# Side-chain swaps in a nanobody against Na(+)-translocating NADH-quinone reductase subunit F

The target is Na(+)-translocating NADH-quinone reductase subunit F.

Target sequence: MEFTEEELHYMAMNFIGEELQKMGFEFLAVNSKLKKHPQFVTYKKNEKNIFVLVQASLPPDDYTRLPAIASKMVAHAREQDARVWFAGVGITHADDLSRKPVKGEAYKLLFNGFNFLS

Starting nanobody, numbered sequentially along the chain: EVQLVESGGGVVQPGGSLRLSCAASGFSLRFAIMYWYRQAAGIERELIASIFFFDVTTYVKSVKGRFTISRDNSENTMYLQMNSLRAEDTGLYYCAKLVDPNIMPDRSQLAGKLYWGQGTLVTVSS

Co-folded model of the target and the binder:
């Protein structure tokens, strides 16, 4: 059985939220609904706030490809004196990175670091 | 260092209720994938409930509708509310954390990929 788009989104956000927290960020906003951007707005003392875009992708799509809304988000963040980061997350079957994940079977998340858009 | 400390176990009559706590340190519960397991005498630990980001929860059939997993991120504590307790709920209850959120193992392999607490004993008897 396949994961829904919403489930994949939650999986990606869960992973990236933990990564941001390990880096010492606090969260001003967390937006988990599909098509709501940014997914995170972060705070750290003496630094600009960061709008974090999170996107889940399935094989064979390139999980590092920037989302279509990237330029609009950079413009919006500029108005708020904030930065924009992109976190692309690939979600695959654990046994074969070219296979889509299957509910109830082992899976893997792929992440090649944040892309700093501004 | 990841540490998990369960509390709230005790002796209760059938039909009664208990609330277990799992105090976490060394990490934040907010984004962690967390579990409750139980172990009756002479049996392997059994997964009974899980909680994910945004409090998405799952339960095994034997406890669904009677047990509720939750967490309080400000206190970094996870809970298990157990209602309508039965004799077969007797056992040692463990909280656990998925070690590596990048890799979700098969359910049969999950127990080997967790940080574990020491457990709290629940006894349901008249």
């Amino acid at each position: 059985m396949e994961f829904t788009e919403e489930e994949l989104h939650y999986m990606a956000m869960n992973f990236i939220g933990e990564e941001l927290q390990k880096m010492g960020f606090e969260f001003l906003a967390v937006n988990s609904k599909l098509k709501k951007h940014p997914q995170f707005v972060t705070y750290k003392k003496n630094e600009k706030n960061i709008f974090v875009l999170v996107q889940a992708s399935l094989p064979p799509d390139d999980y590092t490809r920037l989302p279509a809304i990237a330029s609009k988000m950079v413009a919006h963040a500029r108005e708020q004196d904030a930065r924009v980061w992109f976190a692309g997350v690939g979600i695959t079957h654990a046994d074969d990175l070219s296979r889509k994940p299957v509910k109830g079977e082992a899976y893997k998340l792929l992440f090649n670091g944040f892309n700093f858009l501004s | 260092e990841v540490q998990l400390v369960e509390s709230g176990g005790g002796v209760v009559q059938p039909g009664g209720s208990l609330r277990l706590s799992c105090a976490a340190s060394g990490f934040s519960l907010r984004f962690a994938i967390m579990y409750w397991y139980r172990q009756a005498a002479g049996i392997e630990r059994e997964l009974i409930a899980s909680i994910f980001f945004f409090d998405v929860t799952t339960y095994v059939k034997s406890v669904k509708g009677r047990f509720t997993i939750s967490r309080d991120n400000s206190e970094n504590t996870m809970y298990l509310q157990m209602n309508s307790l039965r004799a077969e709920d007797t056992g040692l209850y463990y909280c656990a954390k998925l070690v590596d959120p990048n890799i979700m193992p098969d359910r049969s392999q999950l127990a080997g990929k967790l940080y574990w607490g020491q457990g709290t004993l629940v006894t349901v008897s008249s």

All structures here are computed, and every statement about binding is a prediction from a modelled interface rather than a measurement.

## Trial 1: Asn102 to Ala

Asn102, in the binder's CDR3 loop, rests against target Phe15 and shares a backbone-to-backbone hydrogen bond with target Leu109. With Ala in its place, predicted affinity rises sharply, and this variant becomes the reference, the design that a new swap is made on and compared with.

Ala keeps both interactions, so the contacts alone do not explain the gain. Possibly the polar amide of Asn is costly to bury beside an aromatic ring.

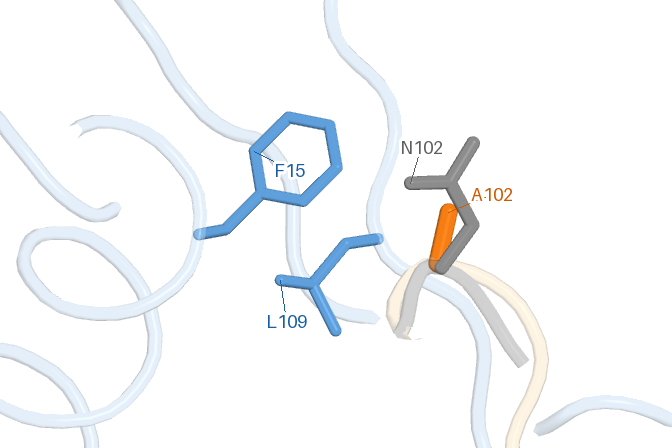
Asn102 to Ala beside target Phe15 and Leu109, with the old side chain in gray, the new one in orange and target residues in blue. These views use one predicted model apiece and draw its polar contacts as dashes; the description keeps to bonds found in a majority of the models.

## Trial 2: Phe53 to Gln

In CDR2, binder Phe53 lies against Tyr10, Met11 and Asn14 on a target helix. The Gln variant is predicted to bind more weakly, so Phe stays.

Gln still reaches target Tyr10 and Asn14 but loses Met11. A flexible, polar side chain probably covers this partly hydrophobic surface less well than a ring does.

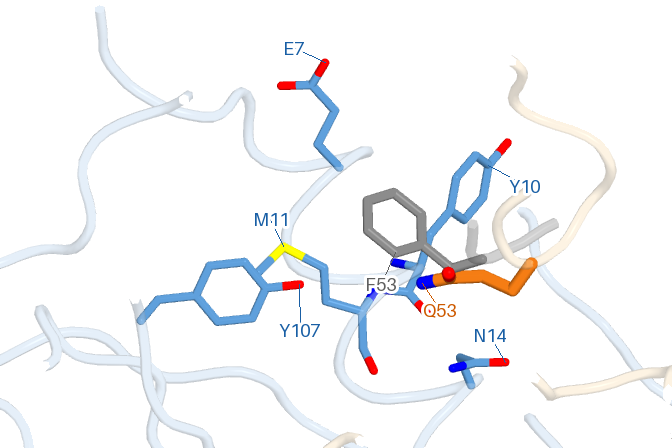
Phe53 to Gln, with target Tyr10, Met11 and Asn14 among the residues shown.

## Trial 3: Phe52 to Met

The binder's neighbouring Phe52 has no consistent contact with the target. The modelled interface improves with Met, which joins Ala102 in the reference.

Met52 only grazes target Tyr107, hardly enough to account for the result. Its flexible chain may let CDR2 settle more comfortably than the rigid ring allows.

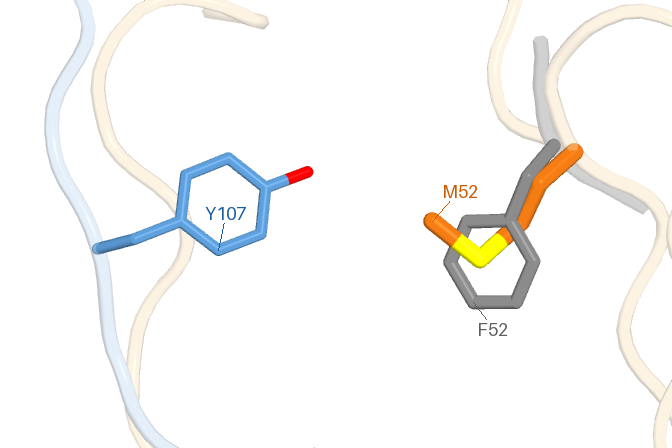
Phe52 to Met near target Tyr107.

## Trial 4: Met104 to Trp

Binder Met104, in CDR3, leans on Tyr107 in a target strand, and their backbones are hydrogen-bonded. Predicted binding is far weaker with Trp, and the reference keeps Met.

The variant cannot be placed reliably on the target, so its contacts are unknown. The bulky indole may not fit where the two backbones need to meet.

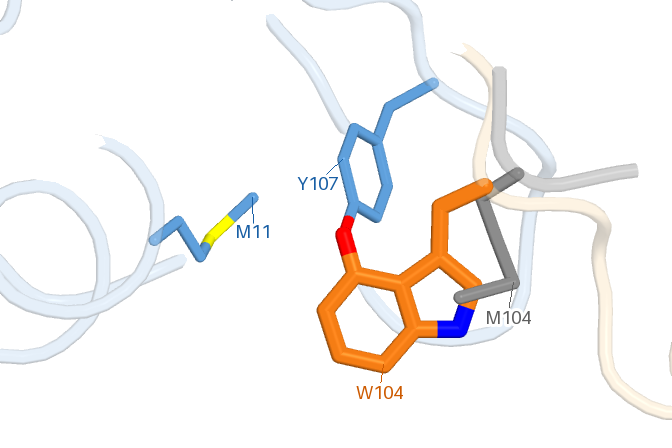
Met104 to Trp, with target Met11 and Tyr107.

## Trial 5: Phe54 to Pro

Phe54 in the binder's CDR2 touches target Tyr10 and Ser32. The swap to Pro is expected to enhance affinity, and it is carried forward with Met52 and Ala102.

Pro keeps both partners, while the packing around it shifts. Binder Phe31 gains target Val30 and stops packing against Asn14, binder Met52 picks up target Met11, and binder Phe53 trades target Met11 for Met13. Proline is compact and restricts the backbone, so it may shape the loop in a way that seats its neighbours better.

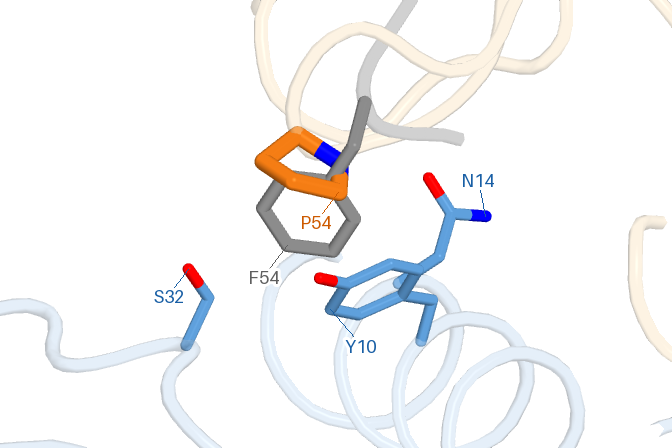
Phe54 to Pro beside target Tyr10, Asn14 and Ser32.

## Trial 6: Phe31 to Leu

Binder Phe31, in CDR1, sits between the target's helical Gly17 and Glu18 and its strand residues Phe27, Val30 and Phe40. Its backbone forms a hydrogen bond to target Asn14. Predicted affinity falls with Leu, and the swap is dropped.

Leu holds the hydrogen bond and still meets Gly17, Phe27 and Phe40, but loses Glu18 and Val30. Elsewhere, binder Ile33 replaces Phe53 against target Asn14, and binder Pro101 settles against target Phe15. Hydrophobicity alone seems insufficient at a site that a broad, flat ring fills more completely.

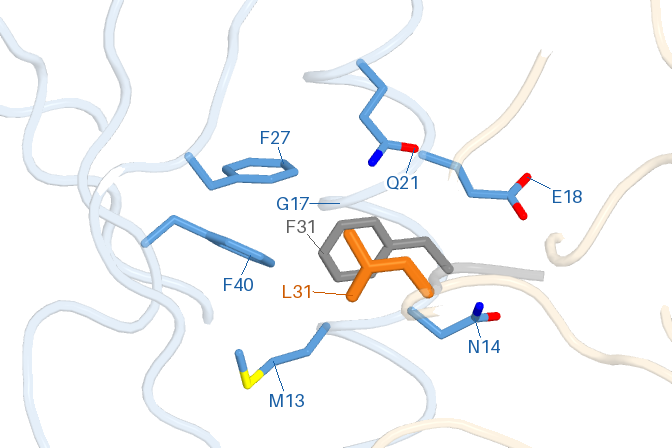
Phe31 to Leu among target residues including Gly17, Glu18, Phe27 and Phe40.

## Trial 7: Ala102 to Gly

Binder Ala102 contacts target Phe15 and pairs its backbone with that of target Leu109. Gly leaves predicted binding about the same, and Ala remains in the reference.

The hydrogen bond survives, the Phe15 contact goes, and binder Pro101 gains packing against target Glu18. The methyl group thus looks dispensable, suggesting that the gain in trial 1 comes mainly from removing the Asn side chain.

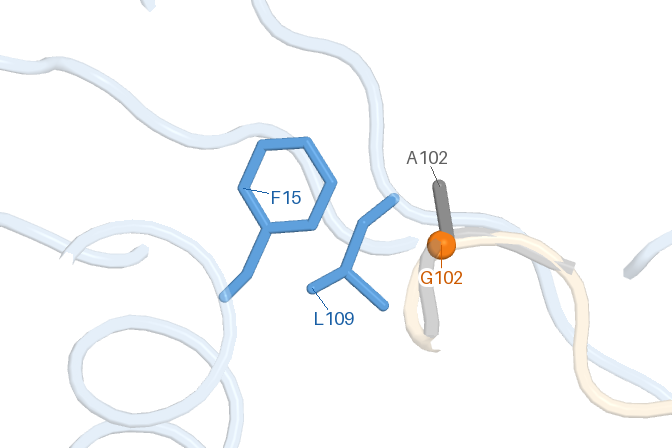
Ala102 to Gly, with target Phe15 and Leu109.

## Trial 8: Phe31 to Ser

This swap puts a small, polar residue where the binder's Phe31 ring spans the target's helix and strands. The modelled interface deteriorates greatly, so Phe is retained.

Ser keeps the backbone hydrogen bond and touches target Asn14, Gly17 and Glu18, but no longer reaches Phe27, Val30 or Phe40. Leaving that hydrophobic patch uncovered is the likely cost, and new packing of binder Pro101 against target Phe15 and Glu18 does not make up for it.

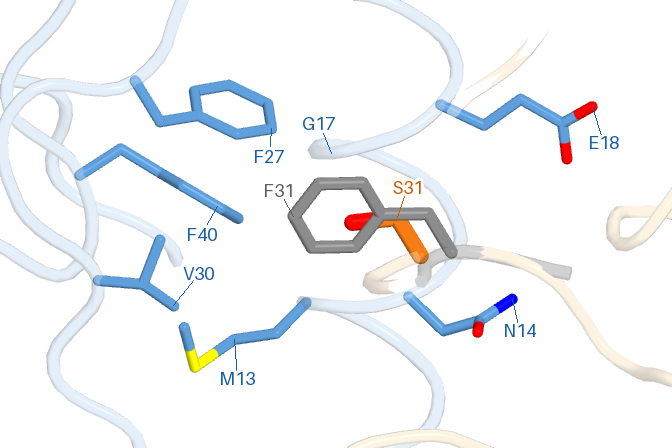
Phe31 to Ser, with target residues including Asn14, Phe27, Val30 and Phe40.

## Trial 9: Ile103 to Val

In CDR3, binder Ile103 only brushes target Tyr107. Shortening it to Val makes no appreciable difference to predicted affinity, and the reference stands.

Val makes the same glancing contact, and a hydrogen bond appears between the backbone of binder Ala32 and target Asn14. With so little of position 103 engaged, one carbon fewer probably matters little.

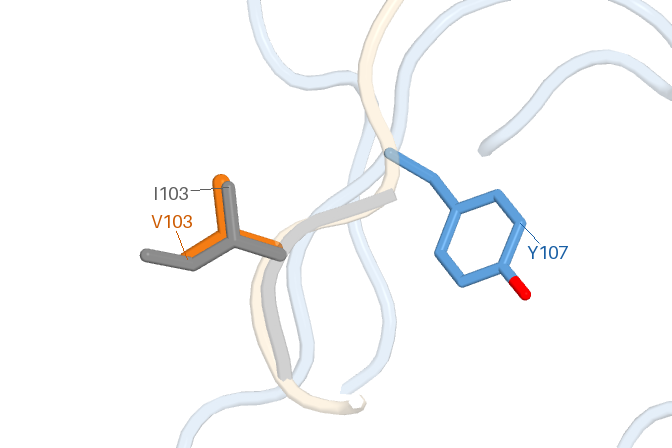
Ile103 to Val near target Tyr107.

## Trial 10: Pro54 to Tyr

Binder Pro54 lies against target Tyr10 and Ser32. The Tyr variant is predicted to bind much more weakly and is set aside.

Tyr keeps both contacts and adds target Val30, but binder Met52 loses target Met11. Both aromatic residues tried here fare worse than Pro, which suggests that loop shape matters more at this position than side-chain reach.

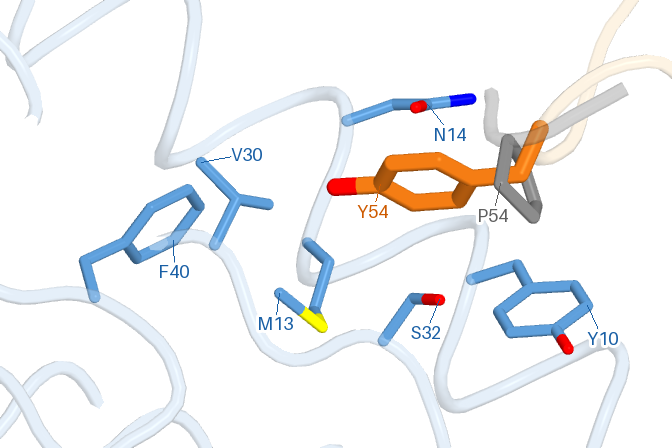
Pro54 to Tyr, with target residues including Tyr10, Val30 and Ser32.

## Trial 11: Phe31 to Val

Here a short, branched hydrophobic residue replaces binder Phe31, whose partners include target Phe27, Val30 and Phe40. The swap is expected to reduce affinity and is not kept.

Val retains the backbone hydrogen bond to target Asn14 and touches Gly17 and Glu18, but misses the strands. Binder Pro101 gains target Phe15 and Glu18, while binder Phe53 loses target Asn14. As with Leu and Ser, incomplete filling is the likely problem, though Val's nonpolar character may explain why it costs less than Ser.

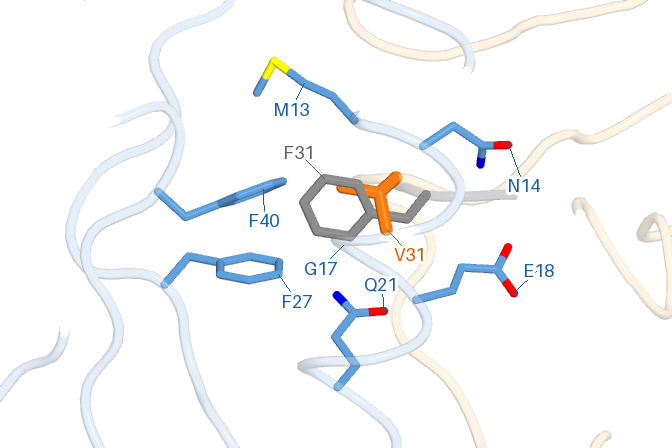
Phe31 to Val among target residues including Gly17, Glu18, Phe27 and Phe40.

## Trial 12: Arg30 to Gln

Arg30 in the binder's CDR1 rests against target Val30. Predicted affinity holds roughly steady with Gln, and the reference keeps Arg.

Gln makes only faint contact with target Asn14 and Val30, while binder Phe31 regains packing against Asn14. The positive charge appears unnecessary, consistent with Arg having no salt bridge to the target.

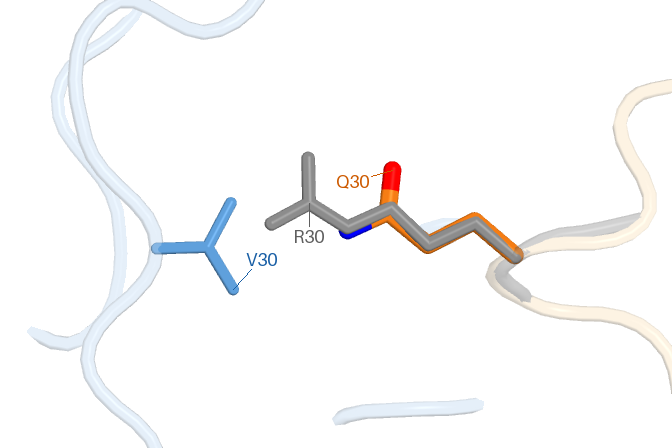
Arg30 to Gln beside target Val30.

## Trial 13: Pro101 to Met

Binder Pro101, in CDR3, lightly touches target Asn14, Phe15, Glu18 and Leu109. With Met, predicted affinity falls steeply, so Pro stays.

No dependable bound arrangement emerges from which to read new contacts. Met may be too long for the space by the target helix, or CDR3 may need proline's rigidity. Light contact evidently need not mean that a residue is free to change.

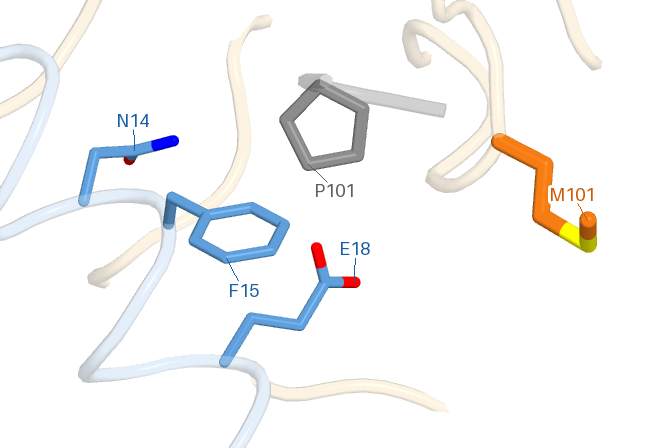
Pro101 to Met, laid onto the reference's pose, with target Asn14, Phe15 and Glu18.

## Trial 14: Asp106 to Ser

Asp106 in the binder's CDR3 forms a hydrogen bond to the backbone of Ala106 in a target loop. The modelled interface is about as good with Ser, and the reference is unchanged.

Ser loses the bond and merely skims target Ala106. The bond may be worth little overall because water can satisfy the same groups.

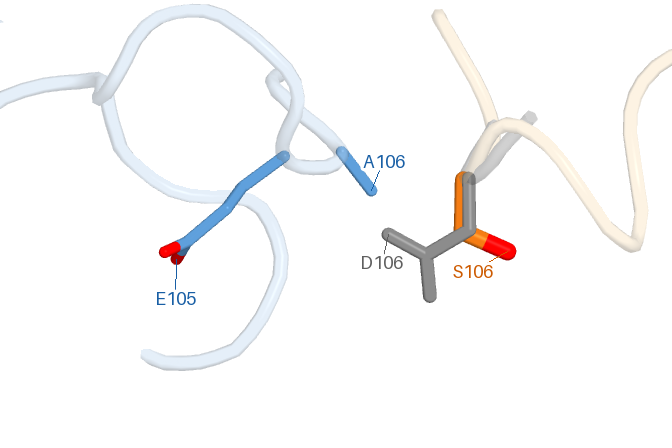
Asp106 to Ser near target Glu105 and Ala106.

## Trial 15: Arg30 to Met

Binder Arg30, which contacts target Val30, is exchanged for a long, nonpolar side chain. Predicted binding is essentially unaltered, and Arg is retained.

Met preserves the Val30 contact. Since Arg, Gln and Met fare alike, this position seems tolerant of quite different chemistry.

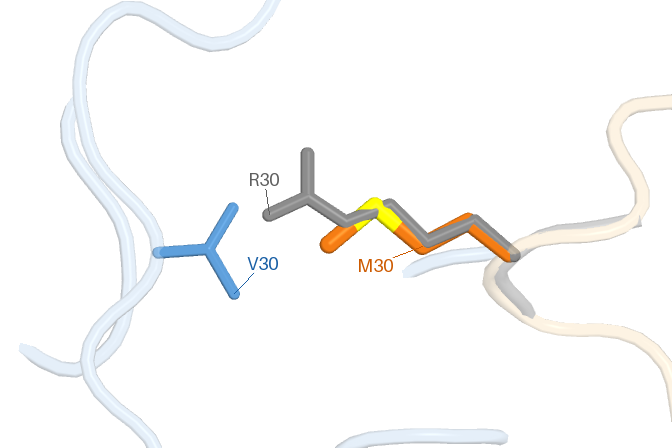
Arg30 to Met beside target Val30.

## The best design and what this target wants

The best design in the series combines Asn102 to Ala, Phe52 to Met and Phe54 to Pro. It is predicted to bind far more tightly than the starting nanobody, and its interface is modelled with confidence.

Final sequence: EVQLVESGGGVVQPGGSLRLSCAASGFSLRFAIMYWYRQAAGIERELIASIMFPDVTTYVKSVKGRFTISRDNSENTMYLQMNSLRAEDTGLYYCAKLVDPAIMPDRSQLAGKLYWGQGTLVTVSS

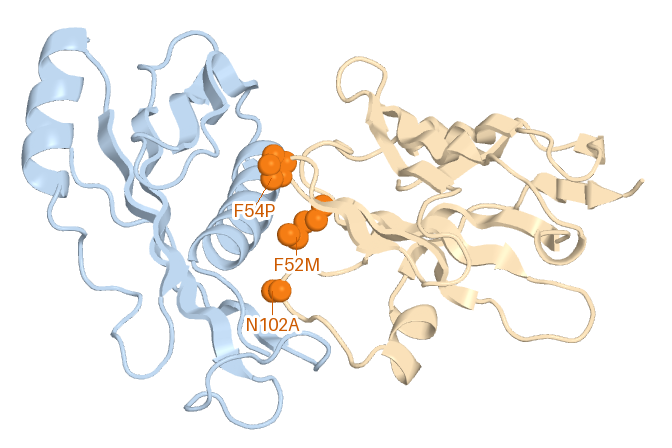
The whole final complex, with the target in pale blue, the binder in pale orange and the side chains that differ from the start as orange spheres.

In CDR1, the predictions favor Phe at binder position 31, reaching from the target helix to Phe27, Val30 and Phe40. In CDR2, they favor a flexible Met52 against target Met11 and Asn14, an aromatic Phe53 across target Tyr10, Met13, Asn14, Val30 and Ser32, and a compact Pro54 beside it.

In CDR3, they favor Pro101, a small residue (Ala or Gly) at 102, and Met104, with the last two positions bonding through their backbones to target Leu109 and Tyr107. The final model also shows a hydrogen bond from binder Ser28 to target Gln21 and a salt bridge from binder Lys97 to target Glu18, though no trial tests either. Binder positions 30, 103 and 106 tolerate the swaps tried.

The predictions argue against shrinking binder residue 31, especially to a polar side chain, and against Gln at 53, an aromatic ring at 54, Met at 101, Asn at 102 and Trp at 104.